# Editing a nanobody against an Entamoeba histolytica FERM domain-containing protein

Target, the FERM domain-containing protein (possibly a single domain of it): MTKVVTMRIRFPKTYPVIYKTLRVDGELTVKASIEFIAEALHMPPEDGIGLYLPSAKKWLDNGTTLATYQEDIGEEVCLIHF

Starting nanobody, numbered sequentially rather than by an antibody scheme: QVQLQESGGGLVQAGDSLRLSCAASGRTSSINTVGWFRQAPGKEREFVAGINLRSGSTHYADFVKGRFTISRDNVKNTVYLQMNSLKPEDTAVYYCAADHLSLYIDEPIFADYWGQGTQVTVSS

This is the structural model for those sequences.
Amino acid sequence: MTKVVTMRIRFPKTYPVIYKTLRVDGELTVKASIEFIAEALHMPPEDGIGLYLPSAKKWLDNGTTLATYQEDIGEEVCLIHF
Amino acid sequence: QVQLQESGGGLVQAGDSLRLSCAASGRTSSINTVGWFRQAPGKEREFVAGINLRSGSTHYADFVKGRFTISRDNVKNTVYLQMNSLKPEDTAVYYCAADHLSLYIDEPIFADYWGQGTQVTVSS
């Protein structure tokens, strides 16, 4: 069974959605999650974009699974450019 | 935009079967997940079953395991809920719901699109 992570995401101004709460596959890496979301929204792949956690004032590591951050992600996460 | 229309509800007796259909129209190629929810009078809307349209993966609420099956017909843009061994406690309005981002929708907050619902009544 796939671990599922709930994320409340604030999107960049260039995306067709501003804010959304999602069930995401927690076994994906942060980078793979960003790519999945972009594909689902018909957005091109981008360099220099990541997930930022404002409550902890840190960027989520692209190579780490979302499930690793599961206890941290309970609040808003920002998809933004560095 | 996506429109969802449920059909197949009705009055049946305990032990009977029904098949519900959820037909999608509009920009259906962007839908990632479809789910069925139900709401009995005086109760909150609860998750029944869901399917990921990209992978075909299915998941079910605990109370449903073994009795209901969710499936899809991608050609017709239709998702089905086969309900077997119906019980009076299954009586509810059944709603189809969809979302284009979430992996699956097991709570109403994760669904952007909803149908109007179809009544299922199971008499004892």

All structures here are computer models, and the effects on binding are predicted from them, not measured.

## Trial 1: What does Y104R in the nanobody's CDR3 do?

Prediction: The variant is predicted to bind more weakly than the starting design, which remains the baseline. The edit trades an aromatic ring for a flexible, positively charged side chain. Neither design settles into a reliable pose on the target, so contacts cannot explain the difference.

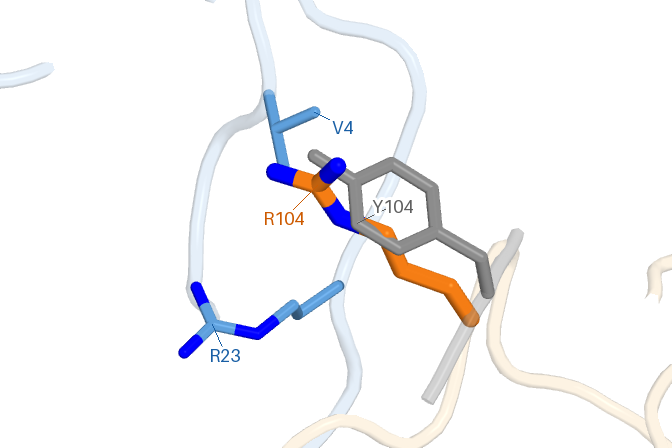
Y104R near target Val4 and Arg23, with the old side chain in gray, the new one in orange and target residues in blue. In every panel, a dashed line is a polar contact in that particular model; only those that persist from model to model count as bonds in the text.

## Trial 2: How does Y104H fare at the same position?

Prediction: Computed binding goes down, and the edit is dropped. Histidine keeps a ring but is smaller and more polar than tyrosine. The nanobody's placement is uncertain with either residue, leaving no contacts to compare.

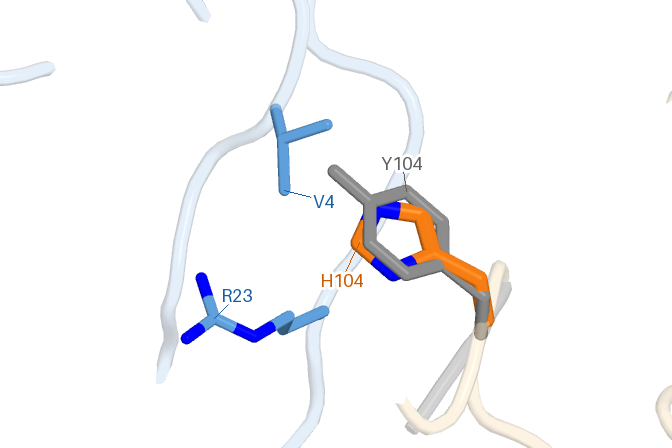
Y104H with target Val4 and Arg23.

## Trial 3: What follows from L101Y in CDR3?

Prediction: This variant underperforms in silico, so Leu101 stays. Tyrosine replaces a branched aliphatic side chain with a longer, rigid one tipped by a hydroxyl. With no dependable pose before or after, the cause remains open.

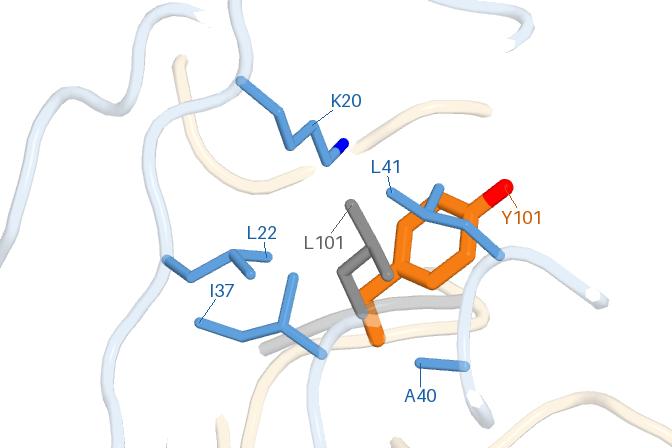
L101Y with target Lys20, Leu22, Ile37, Ala40 and Leu41.

## Trial 4: What is the effect of D99H in CDR3?

Prediction: The predicted effect is negative, and the baseline keeps Asp99. The edit removes a negative charge near the start of the loop. Both models leave the binding mode unresolved, so the loss cannot be traced to a particular interaction.

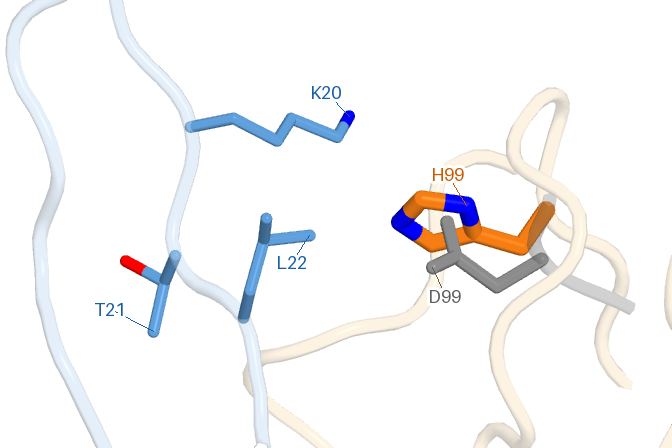
D99H with target Lys20, Thr21 and Leu22.

## Trial 5: What happens with Y104L in CDR3?

Prediction: The edit is predicted to boost binding and becomes part of the baseline. The nanobody now takes a defined pose, in which Leu104 just grazes target Arg23. So light a contact hardly explains the gain. Since tyrosine, arginine and histidine all do less well, a compact nonpolar residue may help the loop settle against the target.

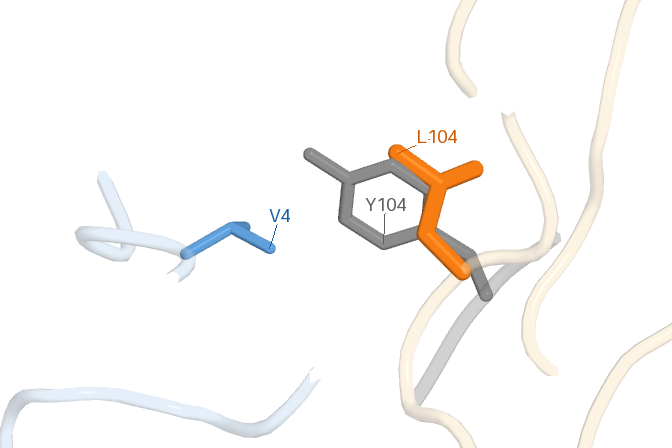
Y104L with target Val4.

## Trial 6: How does L103K in CDR3 affect binding?

Prediction: Computed binding goes down sharply, and the edit is discarded. The nanobody's Leu103 lies along a target strand, forming a backbone-to-backbone hydrogen bond with Arg23 and resting against Val24 and Asp25. With lysine, the pose is no longer reliable. A charged side chain may suit this packing role poorly, especially near the positive Arg23.

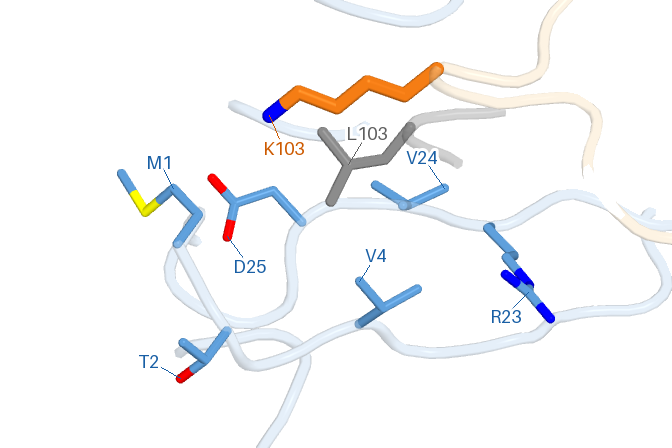
L103K with target Met1, Thr2, Val4, Arg23, Val24 and Asp25.

## Trial 7: What does S102D in CDR3 change?

Prediction: The variant is predicted to bind much more weakly, so Ser102 stays. This serine sits against target Arg23 and hydrogen-bonds to its backbone, whereas the aspartate variant has no well-defined pose. Aspartate might seem a natural partner for arginine, but it is larger than serine and cannot donate a side-chain hydrogen bond, which may matter so close to the backbone.

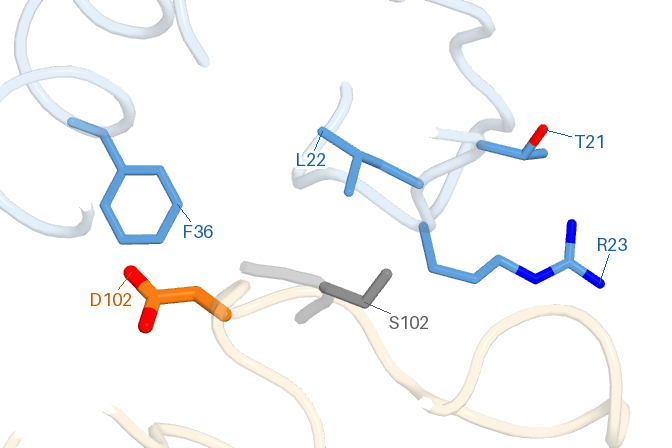
S102D, laid onto the baseline's pose, with target Thr21, Leu22, Arg23 and Phe36.

## Trial 8: What comes of F110A in CDR3?

Prediction: The predicted effect is strongly negative, and the baseline is unchanged. The nanobody's Phe110 spreads across target strand residues Thr6, Thr21, Leu22 and Arg23. Alanine cuts the ring back to a methyl group, and the model no longer places the nanobody with confidence. The ring probably supplies broad packing that holds the loop on the strands.

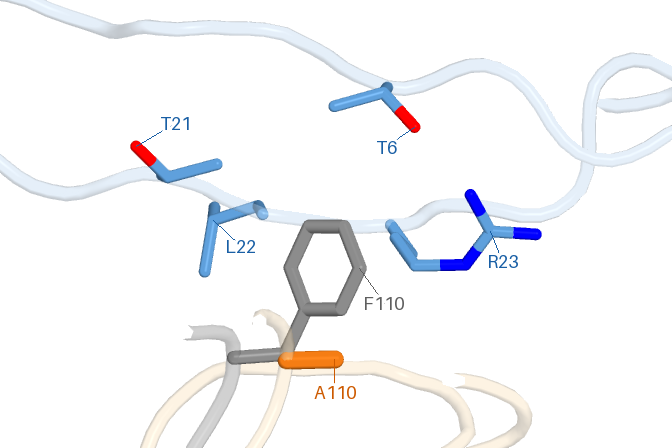
F110A with target Thr6, Thr21, Leu22 and Arg23.

## Trial 9: How does L103V in CDR3 compare with the baseline?

Prediction: It outperforms the baseline in silico by a wide margin and is carried forward. Val103 keeps the backbone hydrogen bond to target Arg23 and the contact with Val24, gives up Asp25, and now packs against Met1, Val4 and Arg23. Short, nonpolar and branched at the beta carbon, valine favors an extended backbone and probably fits beside this strand better than leucine or lysine.

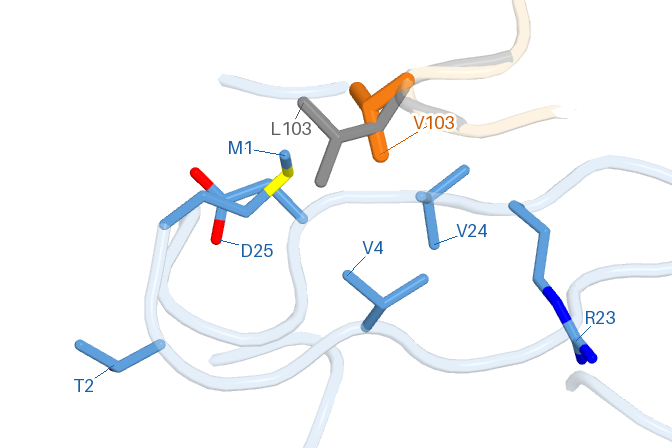
L103V with target Met1, Thr2, Val4, Arg23, Val24 and Asp25.

## Trial 10: What does R54L in CDR2 do?

Prediction: The edit is predicted to diminish binding and is not kept. The nanobody's Arg54 leans on Phe36 in a target helix and forms a salt bridge with Glu39. Leucine cannot make that bridge and only brushes Phe36. Being hydrophobic is apparently not enough here, where arginine offers both reach and charge.

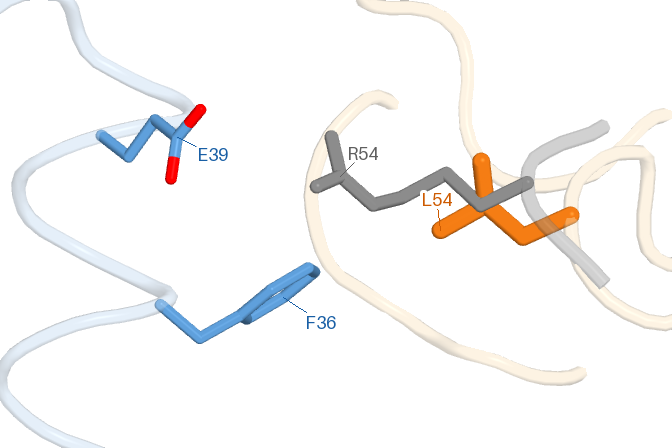
R54L with target Phe36 and Glu39.

## Trial 11: What is the result of L101F in CDR3?

Prediction: Computed binding goes down steeply, and Leu101 is retained. This leucine nestles between target strand and helix, touching Lys20, Leu22, Ile37 and Leu41. Phenylalanine is also hydrophobic, yet the variant has no trustworthy pose. Together with the earlier tyrosine result, this suggests that a rigid ring is the wrong size or shape for the space.

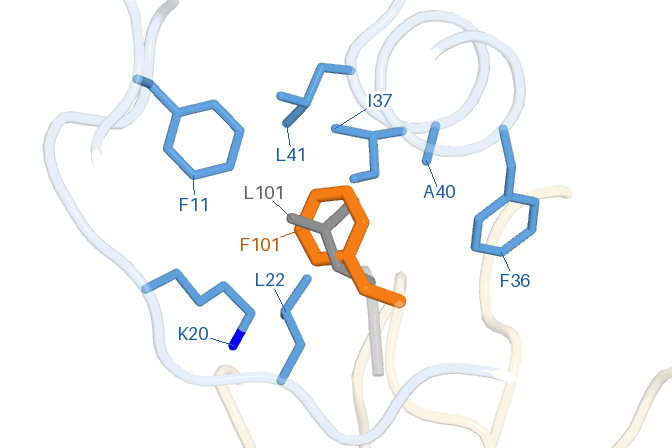
L101F with target Phe11, Lys20, Leu22, Phe36, Ile37, Ala40 and Leu41.

## Trial 12: How does F110W in CDR3 fare?

Prediction: This variant underperforms badly in silico and is set aside. Phe110 covers target Thr6, Thr21, Leu22 and Arg23, but with tryptophan the nanobody's placement becomes uncertain. As alanine also causes a large predicted loss, the site seems to need a ring of about phenylalanine's size, with little room for more.

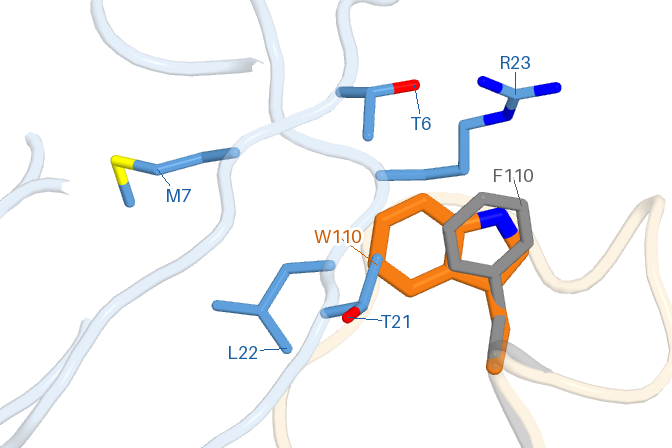
F110W, laid onto the baseline's pose, with target Thr6, Met7, Thr21, Leu22 and Arg23.

## Trial 13: What happens with H100R in CDR3?

Prediction: The variant is predicted to bind more tightly and becomes the baseline. His100 makes only glancing contact with target Ala40, while Arg100 packs against Leu41 in the same helix. The nanobody's Phe110 also gains a backbone hydrogen bond to target Lys20. Arginine forms no salt bridge here, so the benefit may come from its long side chain and a small adjustment of the loop.

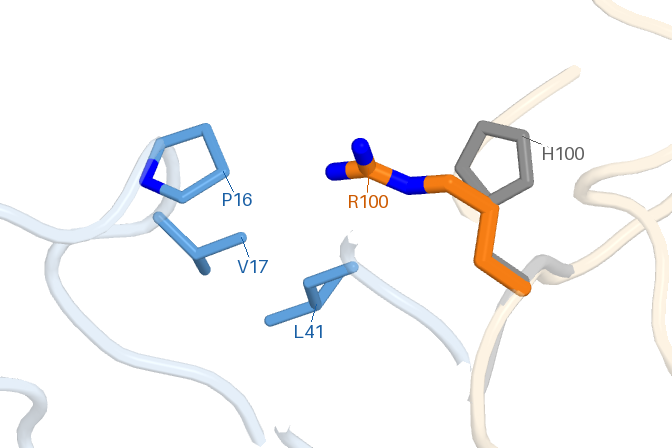
H100R with target Pro16, Val17 and Leu41.

## Trial 14: What effect does F110E in CDR3 have?

Prediction: It is predicted to diminish binding greatly, so Phe110 stays. In the baseline, this residue packs against target Thr6, Thr21, Leu22 and Arg23 and makes the backbone hydrogen bond to Lys20. Glutamate leaves the pose unresolved. Despite the positive target residues nearby, a negative charge apparently cannot replace a well-fitted nonpolar ring.

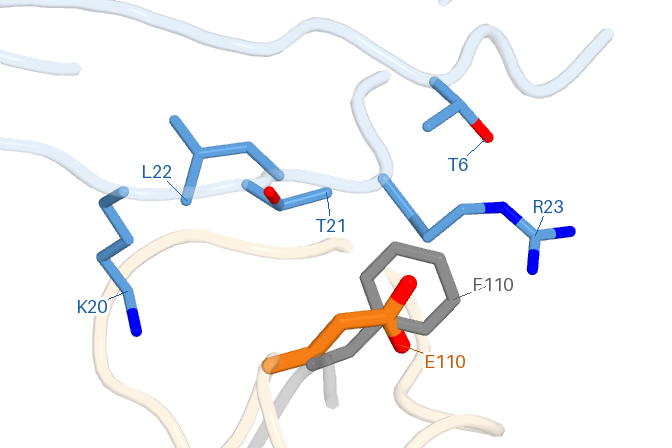
F110E with target Thr6, Lys20, Thr21, Leu22 and Arg23.

## Trial 15: What does L101Y do on the current baseline?

Prediction: The predicted effect is negative and large, and the edit is again rejected. The nanobody's Leu101 now sits against target Leu22 and Leu41, and tyrosine leaves no reliable pose. Because phenylalanine also does poorly, the ring's bulk is a likelier cause than the hydroxyl alone.

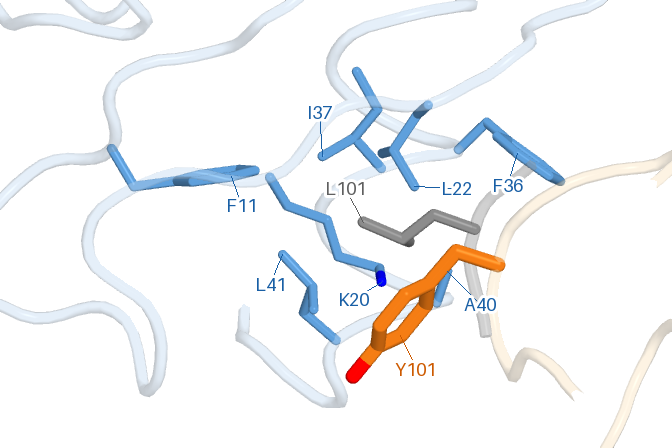
L101Y with target Phe11, Lys20, Leu22, Phe36, Ile37, Ala40 and Leu41.

## Trial 16: How does R27H in CDR1 affect binding?

Prediction: Computed binding is essentially unchanged, and the baseline keeps Arg27. The arginine hydrogen-bonds to His42 in a target loop, whereas the shorter histidine makes no lasting contact with the target. That bond seems to contribute little, perhaps because water can satisfy such polar groups about as well.

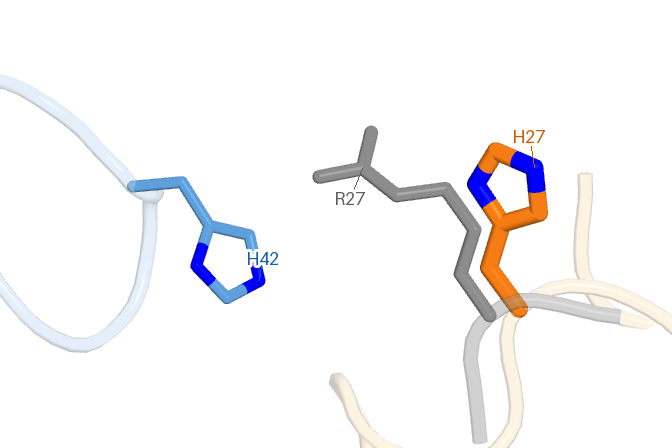
R27H with target His42.

## Trial 17: What follows from V103L, which restores the original CDR3 residue?

Prediction: The variant is predicted to bind more weakly, so Val103 remains. Leucine keeps the backbone hydrogen bond to target Arg23 and the contact with Val24, but trades packing on Val4 and Arg23 for Asp25. The nanobody's Leu104 picks up Val4, evidently without making up the difference. Since the hydrogen bond is present either way, valine's advantage probably lies in side-chain fit.

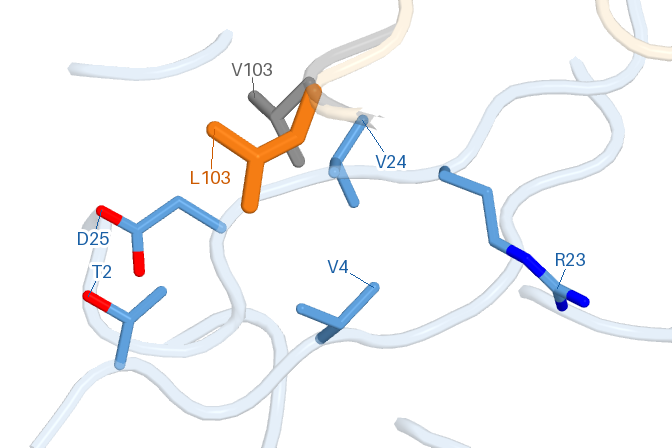
V103L with target Thr2, Val4, Arg23, Val24 and Asp25.

## Trial 18: What comes of R54V in CDR2?

Prediction: It underperforms in silico and is dropped. In this baseline, Arg54 rests on target Phe36 without the earlier salt bridge to Glu39, and valine has no persistent target contact. Taken with the leucine result, this suggests that reaching the helix matters, and that a long, positive side chain suits the aromatic ring of Phe36.

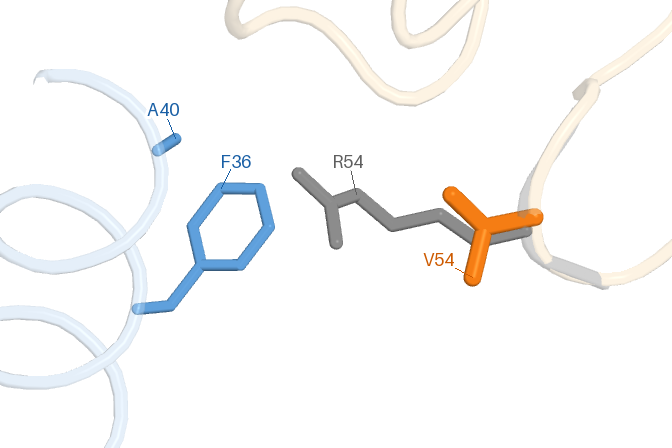
R54V with target Phe36 and Ala40.

## Trial 19: What does D106E in CDR3 change?

Prediction: Computed binding goes down, and Asp106 is kept. Glutamate preserves the salt bridge to target Arg23 and adds packing against it. Elsewhere in the nanobody, however, Glu107 loses its salt bridge to Arg23, Val103 stops packing on Arg23, and Phe110 loses touch with target Thr6. The extra methylene group probably disturbs the arrangement around this shared arginine.

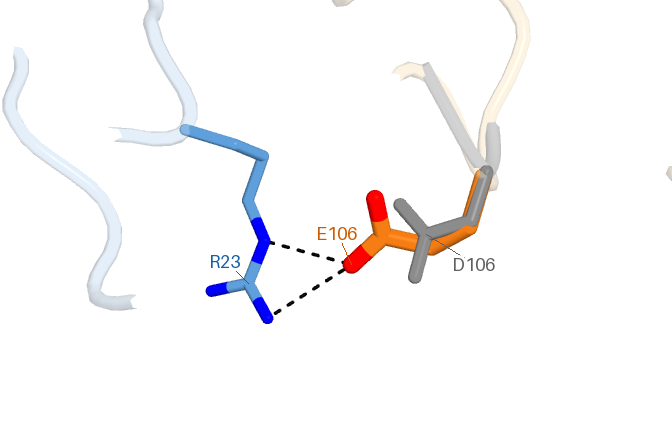
D106E with target Arg23.

## Which design comes out best?

The best design carries Y104L, L103V and H100R, all in CDR3. It is predicted to bind much more tightly than the starting nanobody, and its modelled interface is confidently defined.

Final sequence: QVQLQESGGGLVQAGDSLRLSCAASGRTSSINTVGWFRQAPGKEREFVAGINLRSGSTHYADFVKGRFTISRDNVKNTVYLQMNSLKPEDTAVYYCAADRLSVLIDEPIFADYWGQGTQVTVSS

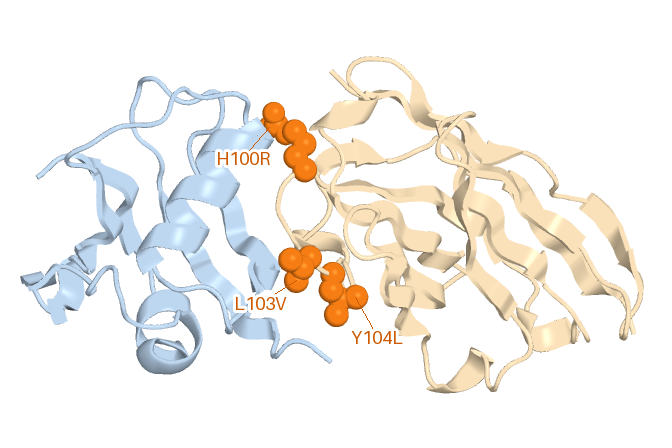
The whole final complex, with the target in pale blue, the nanobody in pale orange and the side chains that differ from the start as orange spheres.

## What does this target want from a binder?

The predictions favor a CDR3 fitted closely to the target strand around Lys20 to Val24, with Arg23 as the hub. On the nanobody, Ser102 and Val103 hydrogen-bond to that arginine's backbone, Leu104 packs against it, and Asp106 and Glu107 form salt bridges with it. Nanobody Asp99 and Asp112 pair with target Lys20, and Ile109 rests on target Thr21, although 107, 109 and 112 were never varied.

Side-chain size appears as important as chemistry. The models prefer leucine at nanobody position 101, between target Leu22 and Leu41, a small serine at 102, valine at 103, leucine at 104, the shorter acid at 106 and phenylalanine across the strands at 110. Toward the target helix, they favor long arginines at 54 and 100, reaching Phe36 and Leu41 respectively. Position 27 accepts arginine or histidine about equally.

The predictions argue against aromatic rings at 101, lysine at 103, aspartate at 102, histidine at 99, arginine or histidine at 104, and shorter aliphatic residues at 54. They also disfavor shrinking, enlarging or charging Phe110, and lengthening Asp106, where a contact gained comes at the expense of the network around it.